# Mutating an antibody Fv against an archaeal MazF-family protein

The surface this antibody Fv covers is made of β-strands, neighbouring loops and a short stretch of helix, with hydrophobic side chains lying among basic ones. It belongs to a protein from Nitrososphaerota annotated as a putative transcriptional modulator of MazE/toxin, MazF, and the sequence used may be one domain of it. All structures here are computer models, and their implications for binding are estimates that no experiment has checked.

Target: MSSSSSSSYSASQRDIVLVPYPFSDLSQAKYRPAIVISNNTYNRKFKDFIAIPLTSNPNTRDHTIPVTSKEMTSGSLTVASVAKVDKVFSLEQRLVVKRYGQLREDVFDKIRAELIKLIN

Starting design: VH: QVQLVQSGGGLVQPGGSLRVSCAASGFTFTDSWMDWVRQAPGKGFEWVGRSRSKGNDYTTEYAASVRGRFTISRHTSEDLLYLELNTVKTEDTAVYFCARIKLPDGGGNDVNLSLDIWGQGTMVTVSS VL: DIQMTQSPSSVSASVGDRVIITCRASQGIDGELAWYQQKPGRAPRLLIYDAKTLHSGVPSRFSGRGSGTEFTLTINSLQPEDFATYYCQQYYVTPYTFGGGTKVEIK

In silico complex, binder last:
């Protein structure tokens, strides 16, 4: 049985997606790219996913990993960015605007290592 | 021909309710994000809110000034966008415009939320 | 909220003049800015998006510049159909705020 013609986004780990990212002032939001970090067992079971944001204008380079089209296995990004690994958030999968492609596994390994550092 | 044609509006008492409508034609309405924007007499524009596309389950956003009082919705099969104004105040007096968001082509990480098609506007007057 | 300050509030000009309208944001908005034209009793019309990109069907005498906090709309050779009110809008963060408008009038 196929989903509806306008099928909602289904998250896959390492996807790079455009999402409404809330600032600490919850009355504001900006659409920005993010990397799906939650594993696919989680993504299939729940309506949410867990992600980290990309930015082209980081305030600090602490806890950042560079992400450009070269760091992707598929798709592209128009603006060179960094992943802000310390800014973990969750969001409903239906709020994803579009999918840019997917991050390379070796780059994702760097993100995983940085996340482990933050909680150990 | 791509266009947005508005209807509804008129006079309403403070605390009352009113619905304004926006009919889309010439484009795939269910794939589009749609905004409501208002212009008070002799004033500039104020963004009111947004309805996202069918792929986003038509989720909505609202300006703080109207959150909890206004509701944006769609008629799923008739290419209609609605704005329901509830518990209206005199400061809600304005011309209300529906508009289509221009989204980026080409797969960049930019979002283009400019408003490329506008309805003709619908006057809502809140007075006792 | 990001305040958008337009100047001047009005300008009197003749056909053929160069008109420059400024829009200043209270904080950085990168290039996420649009310019609209509105004539009395009519819907606004998108002229420029992403600060510098001309919308389809808009004459090349219109141009946009700027990034960050300061932006300009230039009409290089004013035509009779250009007498209108012009508004900037940021779409960087909610709420998406507009400038107060600049009325361009016949001298």
């Amino acid at each position: 049985m196929s989903s509806s013609s306008s099928s909602s986004y289904s998250a896959s780990q390492r996807d790079i997606v455009l999402v409404p990212y809330p600032f600490s002032d919850l009355s504001q939001a900006k659409y920005r790219p993010a990397i799906v970090i939650s594993n696919n067992t989680y993504n299939r079971k729940f309506k949410d996913f867990i992600a980290i944001p990309l930015t082209s204008n980081p305030n600090t380079r602490d806890h950042t990993i560079p992400v450009t089209s070269k760091e992707m296995t598929s798709g592209s990004l128009t603006v060179a960015s960094v992943a802000k690994v310390d800014k973990v958030f969750s969001l409903e999968q239906r709020l994803v605007v579009k999918r840019y492609g997917q991050l390379r596994e070796d780059v994702f390994d760097k993100i995983r290592a940085e996340l482990i550092k933050l909680i150990n | 021909q791509v266009q947005l044609v508005q209807s509804g509006g008129g006079l309403v008492q403070p605390g009352g309710s009113l619905r304004v409508s926006c009919a889309a034609s010439g484009f795939t309405f269910t794939d589009s994000w749609m905004d409501w924007v208002r212009q008070a007499p002799g004033k500039g524009f104020e963004w009111v809110g947004r309805s996202r596309s069918k792929g986003n389950d038509y989720t909505t956003e609202y300006a703080a000034s109207v959150r909890g009082r206004f509701t944006i919705s769609r008629h799923t099969s008739e290419d209609l966008l609605y704005l329901e104004l509830n518990t209206v105040k005199t400061e809600d007096t304005a011309v209300y415009f529906c508009a289509r968001i221009k989204l980026p082509d080409g797969g960049g990480n930019d979002v283009n939320l400019s408003l490329d098609i506008w309805g003709q506007g619908t006057m809502v007057t809140v007075s006792s | 909220d990001i305040q958008m300050t337009q100047s001047p509030s009005s300008v009197s000009a003749s056909v053929g003049d160069r008109v420059i309208i400024t829009c200043r944001a209270s904080q950085g908005i990168d290039g996420e800015l649009a310019w609209y034209q509105q004539k009395p009793g009519r819907a606004p019309r998108l002229l420029i998006y992403d600060a510098k990109t001309l919308h389809s069907g808009v004459p090349s005498r219109f141009s946009g510049r700027g990034s960050g906090t300061e932006f300009t709309l230039t009409i290089n050779s004013l035509q009779p159909e250009d007498f209108a009110t012009y508004y900037c809008q940021q779409y960087y963060v909610t709420p998406y705020t507009f400038g107060g408008g600049t009325k361009v009038e016949i001298k």

Numbering runs sequentially along each chain and follows no antibody scheme. Each variant is compared with the parent, the best design up to that point.

In the starting model, heavy-chain W33, R52, E61, V111 and L113 surround target Y31. CDR-H2 reaches the helix at target R94 and L95, while CDR-H3 extends toward target P33, V79, S81 and Y100. The light chain meets target F23 and the stretch from Q28 to K30.

## 1. Heavy-chain P104I

Heavy-chain P104I is predicted to weaken binding. The parent's proline, in CDR-H3, only grazes target K98, and with isoleucine the complex cannot be placed reliably. So faint a contact does not explain the loss, although a β-branched side chain might disturb the shape of the loop.

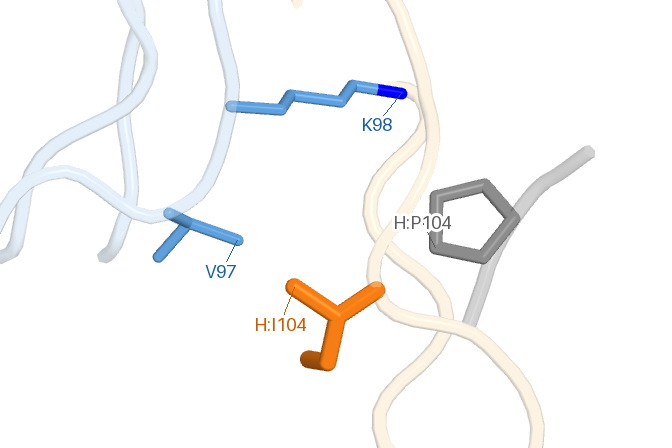
Heavy-chain P104I laid onto the parent's pose near target V97 and K98, with the old side chain gray, the new one orange and target residues blue. The close-ups each come from a single predicted structure, whose polar contacts are dashed; the text counts only contacts that most of the models share.

## 2. Heavy-chain R52I

With heavy-chain R52I, the design ranks about level with the parent, which is retained. The CDR-H2 arginine hydrogen-bonds to target Y31, whereas isoleucine has no polar group and makes only marginal contact with that tyrosine. The hydrogen bond therefore seems dispensable in this design.

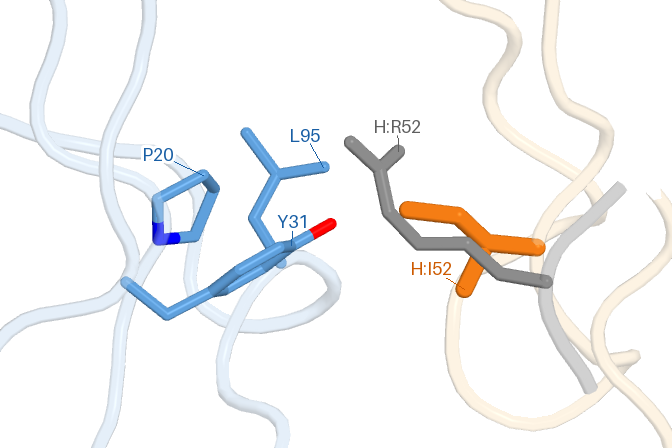
Heavy-chain R52I with target P20, Y31 and L95.

## 3. Heavy-chain D57N and light-chain Y96R

The variant carrying heavy-chain D57N and light-chain Y96R is expected to be a much weaker binder. In the parent, heavy-chain D57 lies against target R94 and light-chain Y96 brushes target Y31. The variant has no dependable binding position. Both mutations make the antibody more positive opposite a surface that already carries basic residues, which may be the problem, but their effects cannot be separated.

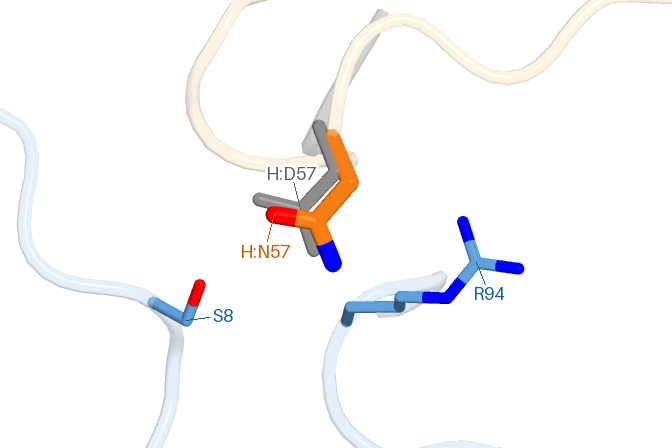
Heavy-chain D57N laid onto the parent's pose beside target S8 and R94.

## 4. Heavy-chain P104Q and D110Y

Combining heavy-chain P104Q and D110Y makes the modelled interaction stronger, and this variant becomes the parent. The glutamine has no lasting contact with the target. At position 110, the aspartate merely skims target T78, V79 and Y100. The tyrosine settles against target R32, P33 and V79, hydrogen-bonds to target S81, and uses its backbone to bond to target Y100.

Heavy-chain N109 gives up its packing with target P33 and V79, heavy-chain G108 loses its bond to target Y100, and heavy-chain L103 gains contact with target V97. A ring with a hydroxyl suits this partly nonpolar, partly polar patch, so the tyrosine is a plausible source of the gain, though neither mutation is tested alone here.

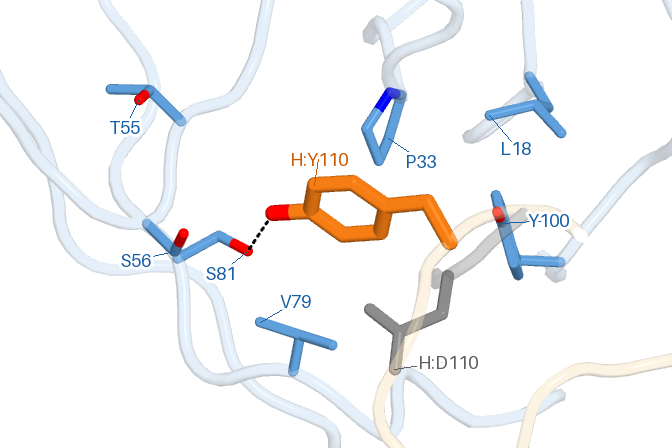
Heavy-chain D110Y among target L18, P33, T55, S56, V79, S81 and Y100.

## 5. Light-chain Y92R

Light-chain Y92R ranks far lower than the parent. The CDR-L3 tyrosine rests against target K30, and with arginine the model finds no convincing arrangement of the complex. An aromatic ring is a good partner for a lysine's aliphatic stem and charged tip. Arginine removes that ring and probably adds repulsion between like charges.

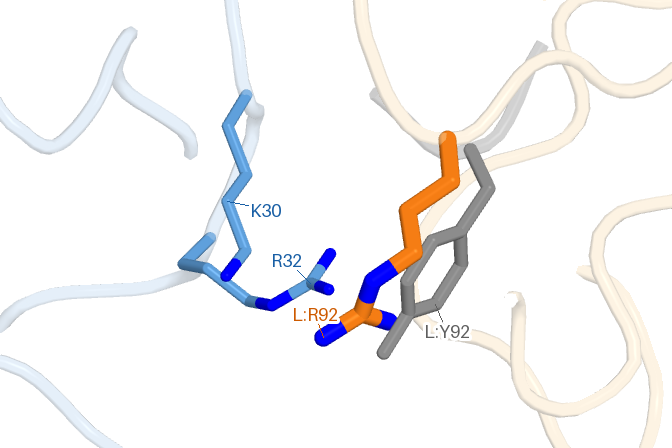
Light-chain Y92R next to target K30 and R32.

## 6. Heavy-chain D31P and R52M

Together, heavy-chain D31P and R52M leave predicted binding essentially unchanged, and neither is carried forward. The proline drops the CDR-H1 aspartate's hydrogen bond to target S5. The methionine replaces the arginine's hydrogen bond to target Y31 with nonpolar contact. Elsewhere, heavy-chain T59 gains a bond to target R94 and heavy-chain L103 leaves target V97. As with isoleucine, a nonpolar residue appears tolerable at position 52, though the paired mutations could offset each other.

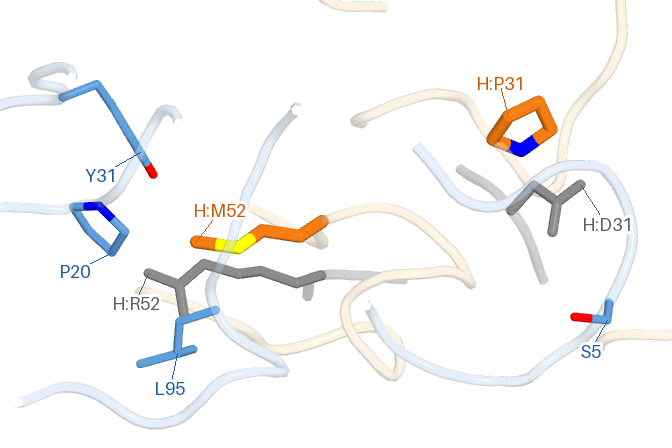
Heavy-chain R52M and D31P with target S5, P20, Y31 and L95.

## 7. Heavy-chain W33F

Heavy-chain W33F is predicted to strengthen binding and is carried into the parent. In CDR-H1, both the old and the new ring sit against target Y31 and V97, so the visible differences lie elsewhere. Heavy-chain R50 gains a hydrogen bond to target Y31, light-chain D30 gains one to target N57, and heavy-chain V111 loses its contact with target Y31. The smaller ring may let the residues crowded around the target tyrosine settle more favorably.

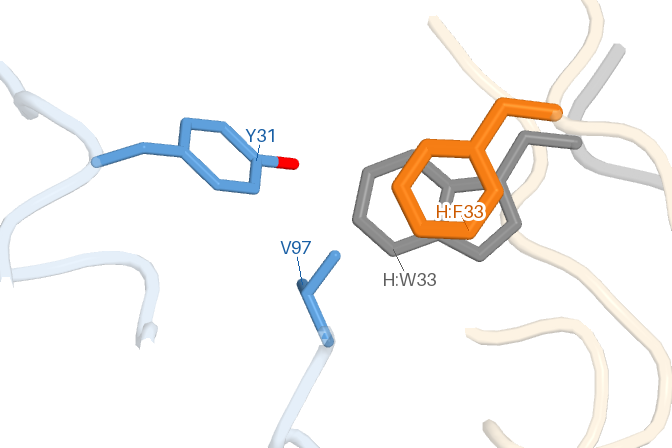
Heavy-chain W33F against target Y31 and V97.

## 8. Heavy-chain R52L and Y110L

The modelled interaction gets much weaker with heavy-chain R52L and Y110L. Leucine at 52 hardly reaches target Y31. Leucine at 110 keeps only slight contact with target Y100, giving up the tyrosine's packing with target P33 and V79 and its hydrogen bonds to target S81 and Y100. Heavy-chain R50 also loses its bond to target Y31, and new contacts from heavy-chain T59, G108 and V111 do not compensate. Since other nonpolar residues are tolerated at 52, position 110 is the likelier cause, but this pair does not prove it.

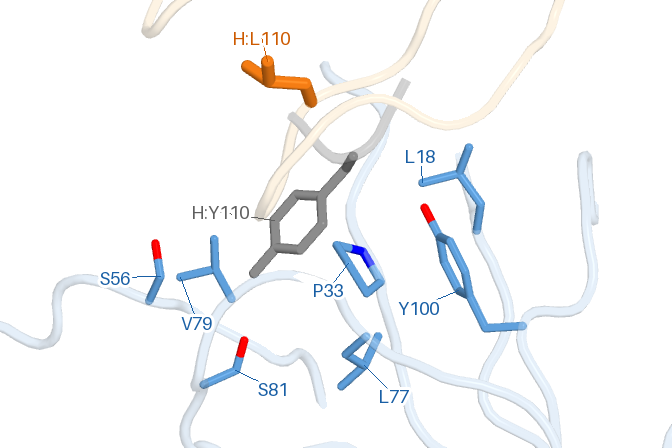
Heavy-chain Y110L with target L18, P33, S56, L77, V79, S81 and Y100.

## 9. Heavy-chain G55N and D105W

A design with heavy-chain G55N and D105W is expected to be a weaker binder. In the parent, the CDR-H2 glycine lightly meets target S7, S8 and R94, and the CDR-H3 aspartate forms a salt bridge with target K98.

The variant binds in a different pose. Its asparagine hydrogen-bonds to the backbone of target Y9, Q93 and V96. Its tryptophan lies against target R32, P33, T55, S56 and V79 and bonds to target T78 and S81, occupying much of the patch that heavy-chain Y110 uses in the parent. These contacts belong to a rearranged interface that lacks the old salt bridge, so they cannot be read as additions to the parent's.

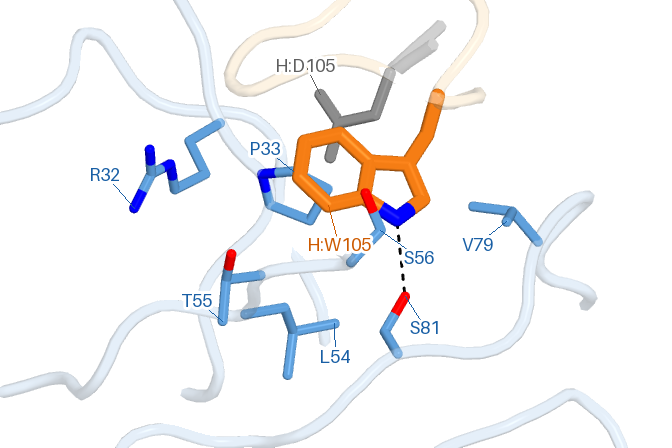
Heavy-chain D105W with target R32, P33, L54, T55, S56, V79 and S81, the parent laid onto the variant's pose.

## 10. Heavy-chain Y110K

On its own, heavy-chain Y110K ranks lower. The lysine only grazes target Y100 and reproduces neither the tyrosine's packing with target P33 and V79 nor its hydrogen bonds. The bonds from heavy-chain R50 to target Y31 and from light-chain D30 to target N57 also disappear, while heavy-chain V111 returns to target Y31. This single mutation shows that position 110 matters, probably because a flexible, charged chain cannot cover the patch as a ring does.

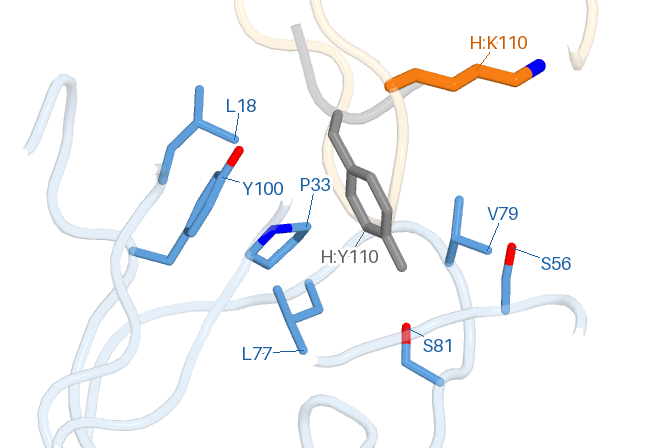
Heavy-chain Y110K with target L18, P33, S56, L77, V79, S81 and Y100.

## 11. Heavy-chain R52D

Heavy-chain R52D is predicted to weaken binding sharply. The arginine's hydrogen bond to target Y31 goes, and no trustworthy model of the complex emerges. Isoleucine also lacks that bond and does no harm, so its loss is unlikely to be the whole explanation. More probably, a short, negative side chain is poorly accommodated beside target P20, Y31 and L95.

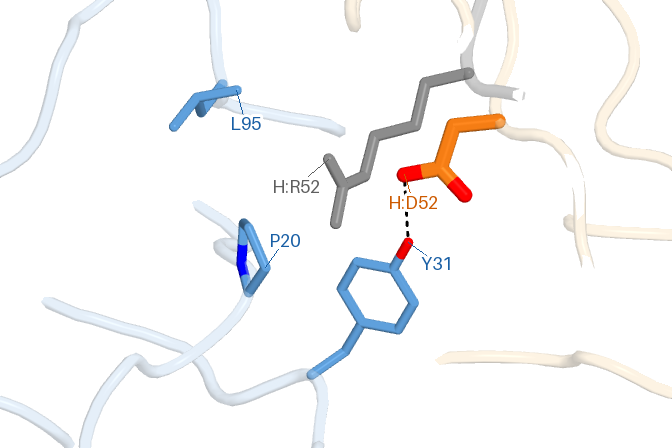
Heavy-chain R52D near target P20, Y31 and L95.

## 12. Heavy-chain F33W and Y110D

Heavy-chain F33W and Y110D restore two starting residues, and the variant ranks far lower. Tryptophan contacts target Y31 and V97 just as phenylalanine does, but the aspartate only skims target K30, K98 and Y100, losing the tyrosine's hold on target P33, V79 and S81. Heavy-chain R50 and light-chain D30 lose their hydrogen bonds, and heavy-chain V111 regains target Y31. Heavy-chain Q104 is still present, which suggests that it cannot sustain the earlier gains by itself.

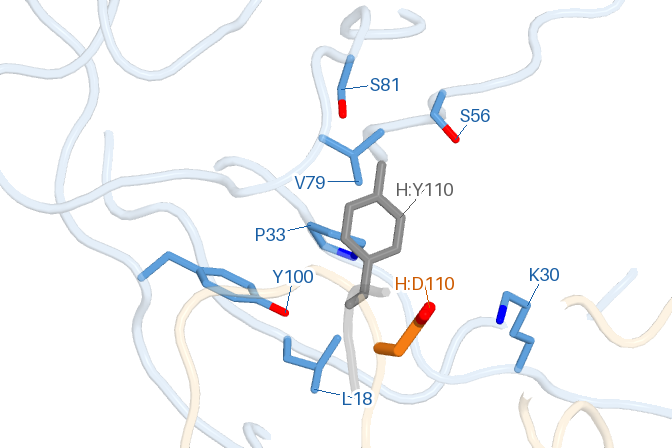
Heavy-chain Y110D with target L18, K30, P33, S56, V79, S81 and Y100.

## 13. Heavy-chain N109F and light-chain P95Q

With heavy-chain N109F and light-chain P95Q, the modelled interaction gets weaker. The phenylalanine is as marginal against target T78 and V79 as the asparagine it replaces, and the glutamine loses the proline's faint contact with target Q28. Heavy-chain D57 gains a bond to target S8, and light-chain T94 moves against target A29 and Y31. However, heavy-chain R50 and E61 lose their bonds to target Y31, and heavy-chain T59 leaves target L95. Removing the proline may reshape CDR-L3 and unsettle these neighbours, but either mutation could be responsible.

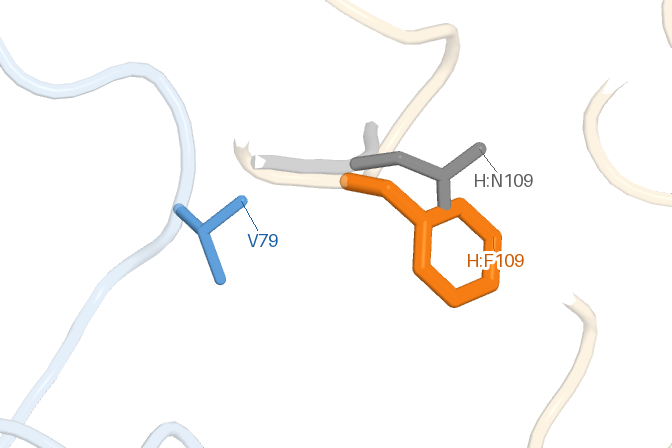
Heavy-chain N109F beside target V79.

## 14. Heavy-chain G55A and light-chain D30I

The variant with heavy-chain G55A and light-chain D30I is expected to be a stronger binder and becomes the parent. Where the glycine only brushes target S7, S8 and R94, the alanine's backbone hydrogen-bonds to target S8. In CDR-L1, the isoleucine gives up the aspartate's bond to target N57 and just reaches target S56. Heavy-chain V111 regains target Y31, and target K30 exchanges its salt bridge with light-chain E32 for a hydrogen bond with light-chain Y92. Alanine may steady CDR-H2, although the gain cannot be assigned to one mutation.

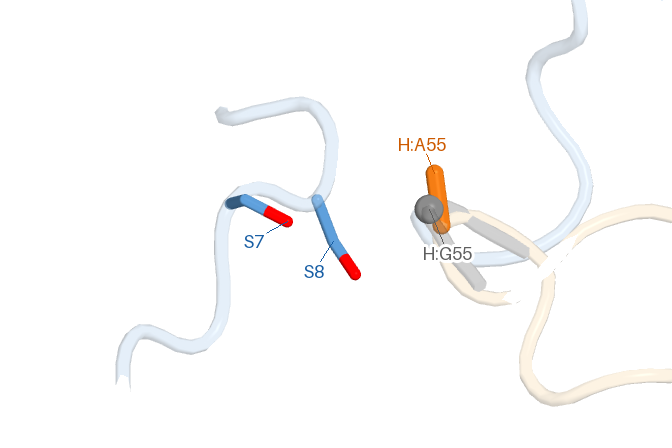
Heavy-chain G55A beside target S7 and S8.

## 15. Heavy-chain K54R and V111T

Heavy-chain K54R with V111T is predicted to weaken binding greatly. In the parent, the lysine has no persistent target contact, while the valine nestles against target L18 and Y31. The variant cannot be positioned on the target with any certainty. Threonine resembles valine in shape but brings a hydroxyl into a nonpolar contact, making it the more plausible cause, though the arginine may contribute.

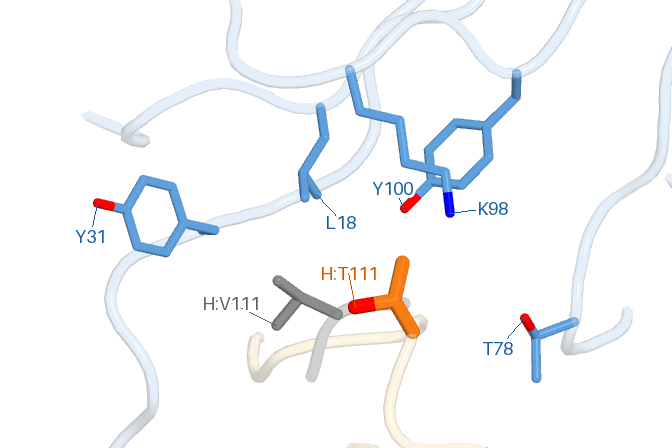
Heavy-chain V111T with target L18, Y31, T78, K98 and Y100.

## The best design and what the target favors

The best design is variant 14, which carries heavy-chain W33F, G55A, P104Q and D110Y and light-chain D30I. It ranks far higher than the starting design, and its modelled interface is moderately confident.

Final design: VH: QVQLVQSGGGLVQPGGSLRVSCAASGFTFTDSFMDWVRQAPGKGFEWVGRSRSKANDYTTEYAASVRGRFTISRHTSEDLLYLELNTVKTEDTAVYFCARIKLQDGGGNYVNLSLDIWGQGTMVTVSS VL: DIQMTQSPSSVSASVGDRVIITCRASQGIIGELAWYQQKPGRAPRLLIYDAKTLHSGVPSRFSGRGSGTEFTLTINSLQPEDFATYYCQQYYVTPYTFGGGTKVEIK

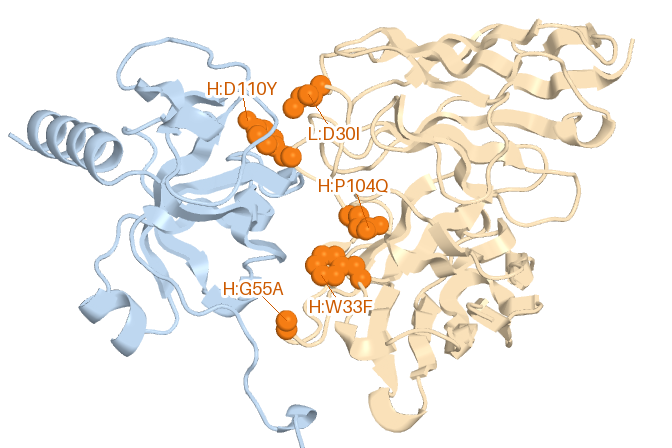
The final complex, with the target pale blue, the binder pale orange and the side chains that differ from the start as orange spheres.

The predictions favor an interface built around target Y31, with hydrogen bonds from heavy-chain R50, R52 and E61 and nonpolar contact from heavy-chain V111 and L113. Nearby, phenylalanine is preferred to tryptophan at heavy-chain 33, against target V97. Tyrosine is the best residue tried at heavy-chain 110, where it covers target P33, L77 and V79 and hydrogen-bonds to target S56, S81 and Y100.

Around this core, the favored design keeps an aromatic ring at light-chain 92 against target K30, an acid at heavy-chain 105 opposite target K98, and a small residue at heavy-chain 55 near target S8. Heavy-chain N56 and light-chain T94 hydrogen-bond to the target's backbone, though neither is varied here.

The predictions argue against arginine at light-chain 92, lysine at heavy-chain 110, isoleucine at heavy-chain 104, and aspartate at heavy-chain 52, a position that tolerates isoleucine and apparently methionine. Paired mutations add more tentative warnings against leucine or aspartate at heavy-chain 110, a polar residue at heavy-chain 111, and extra positive charge facing the target's basic residues.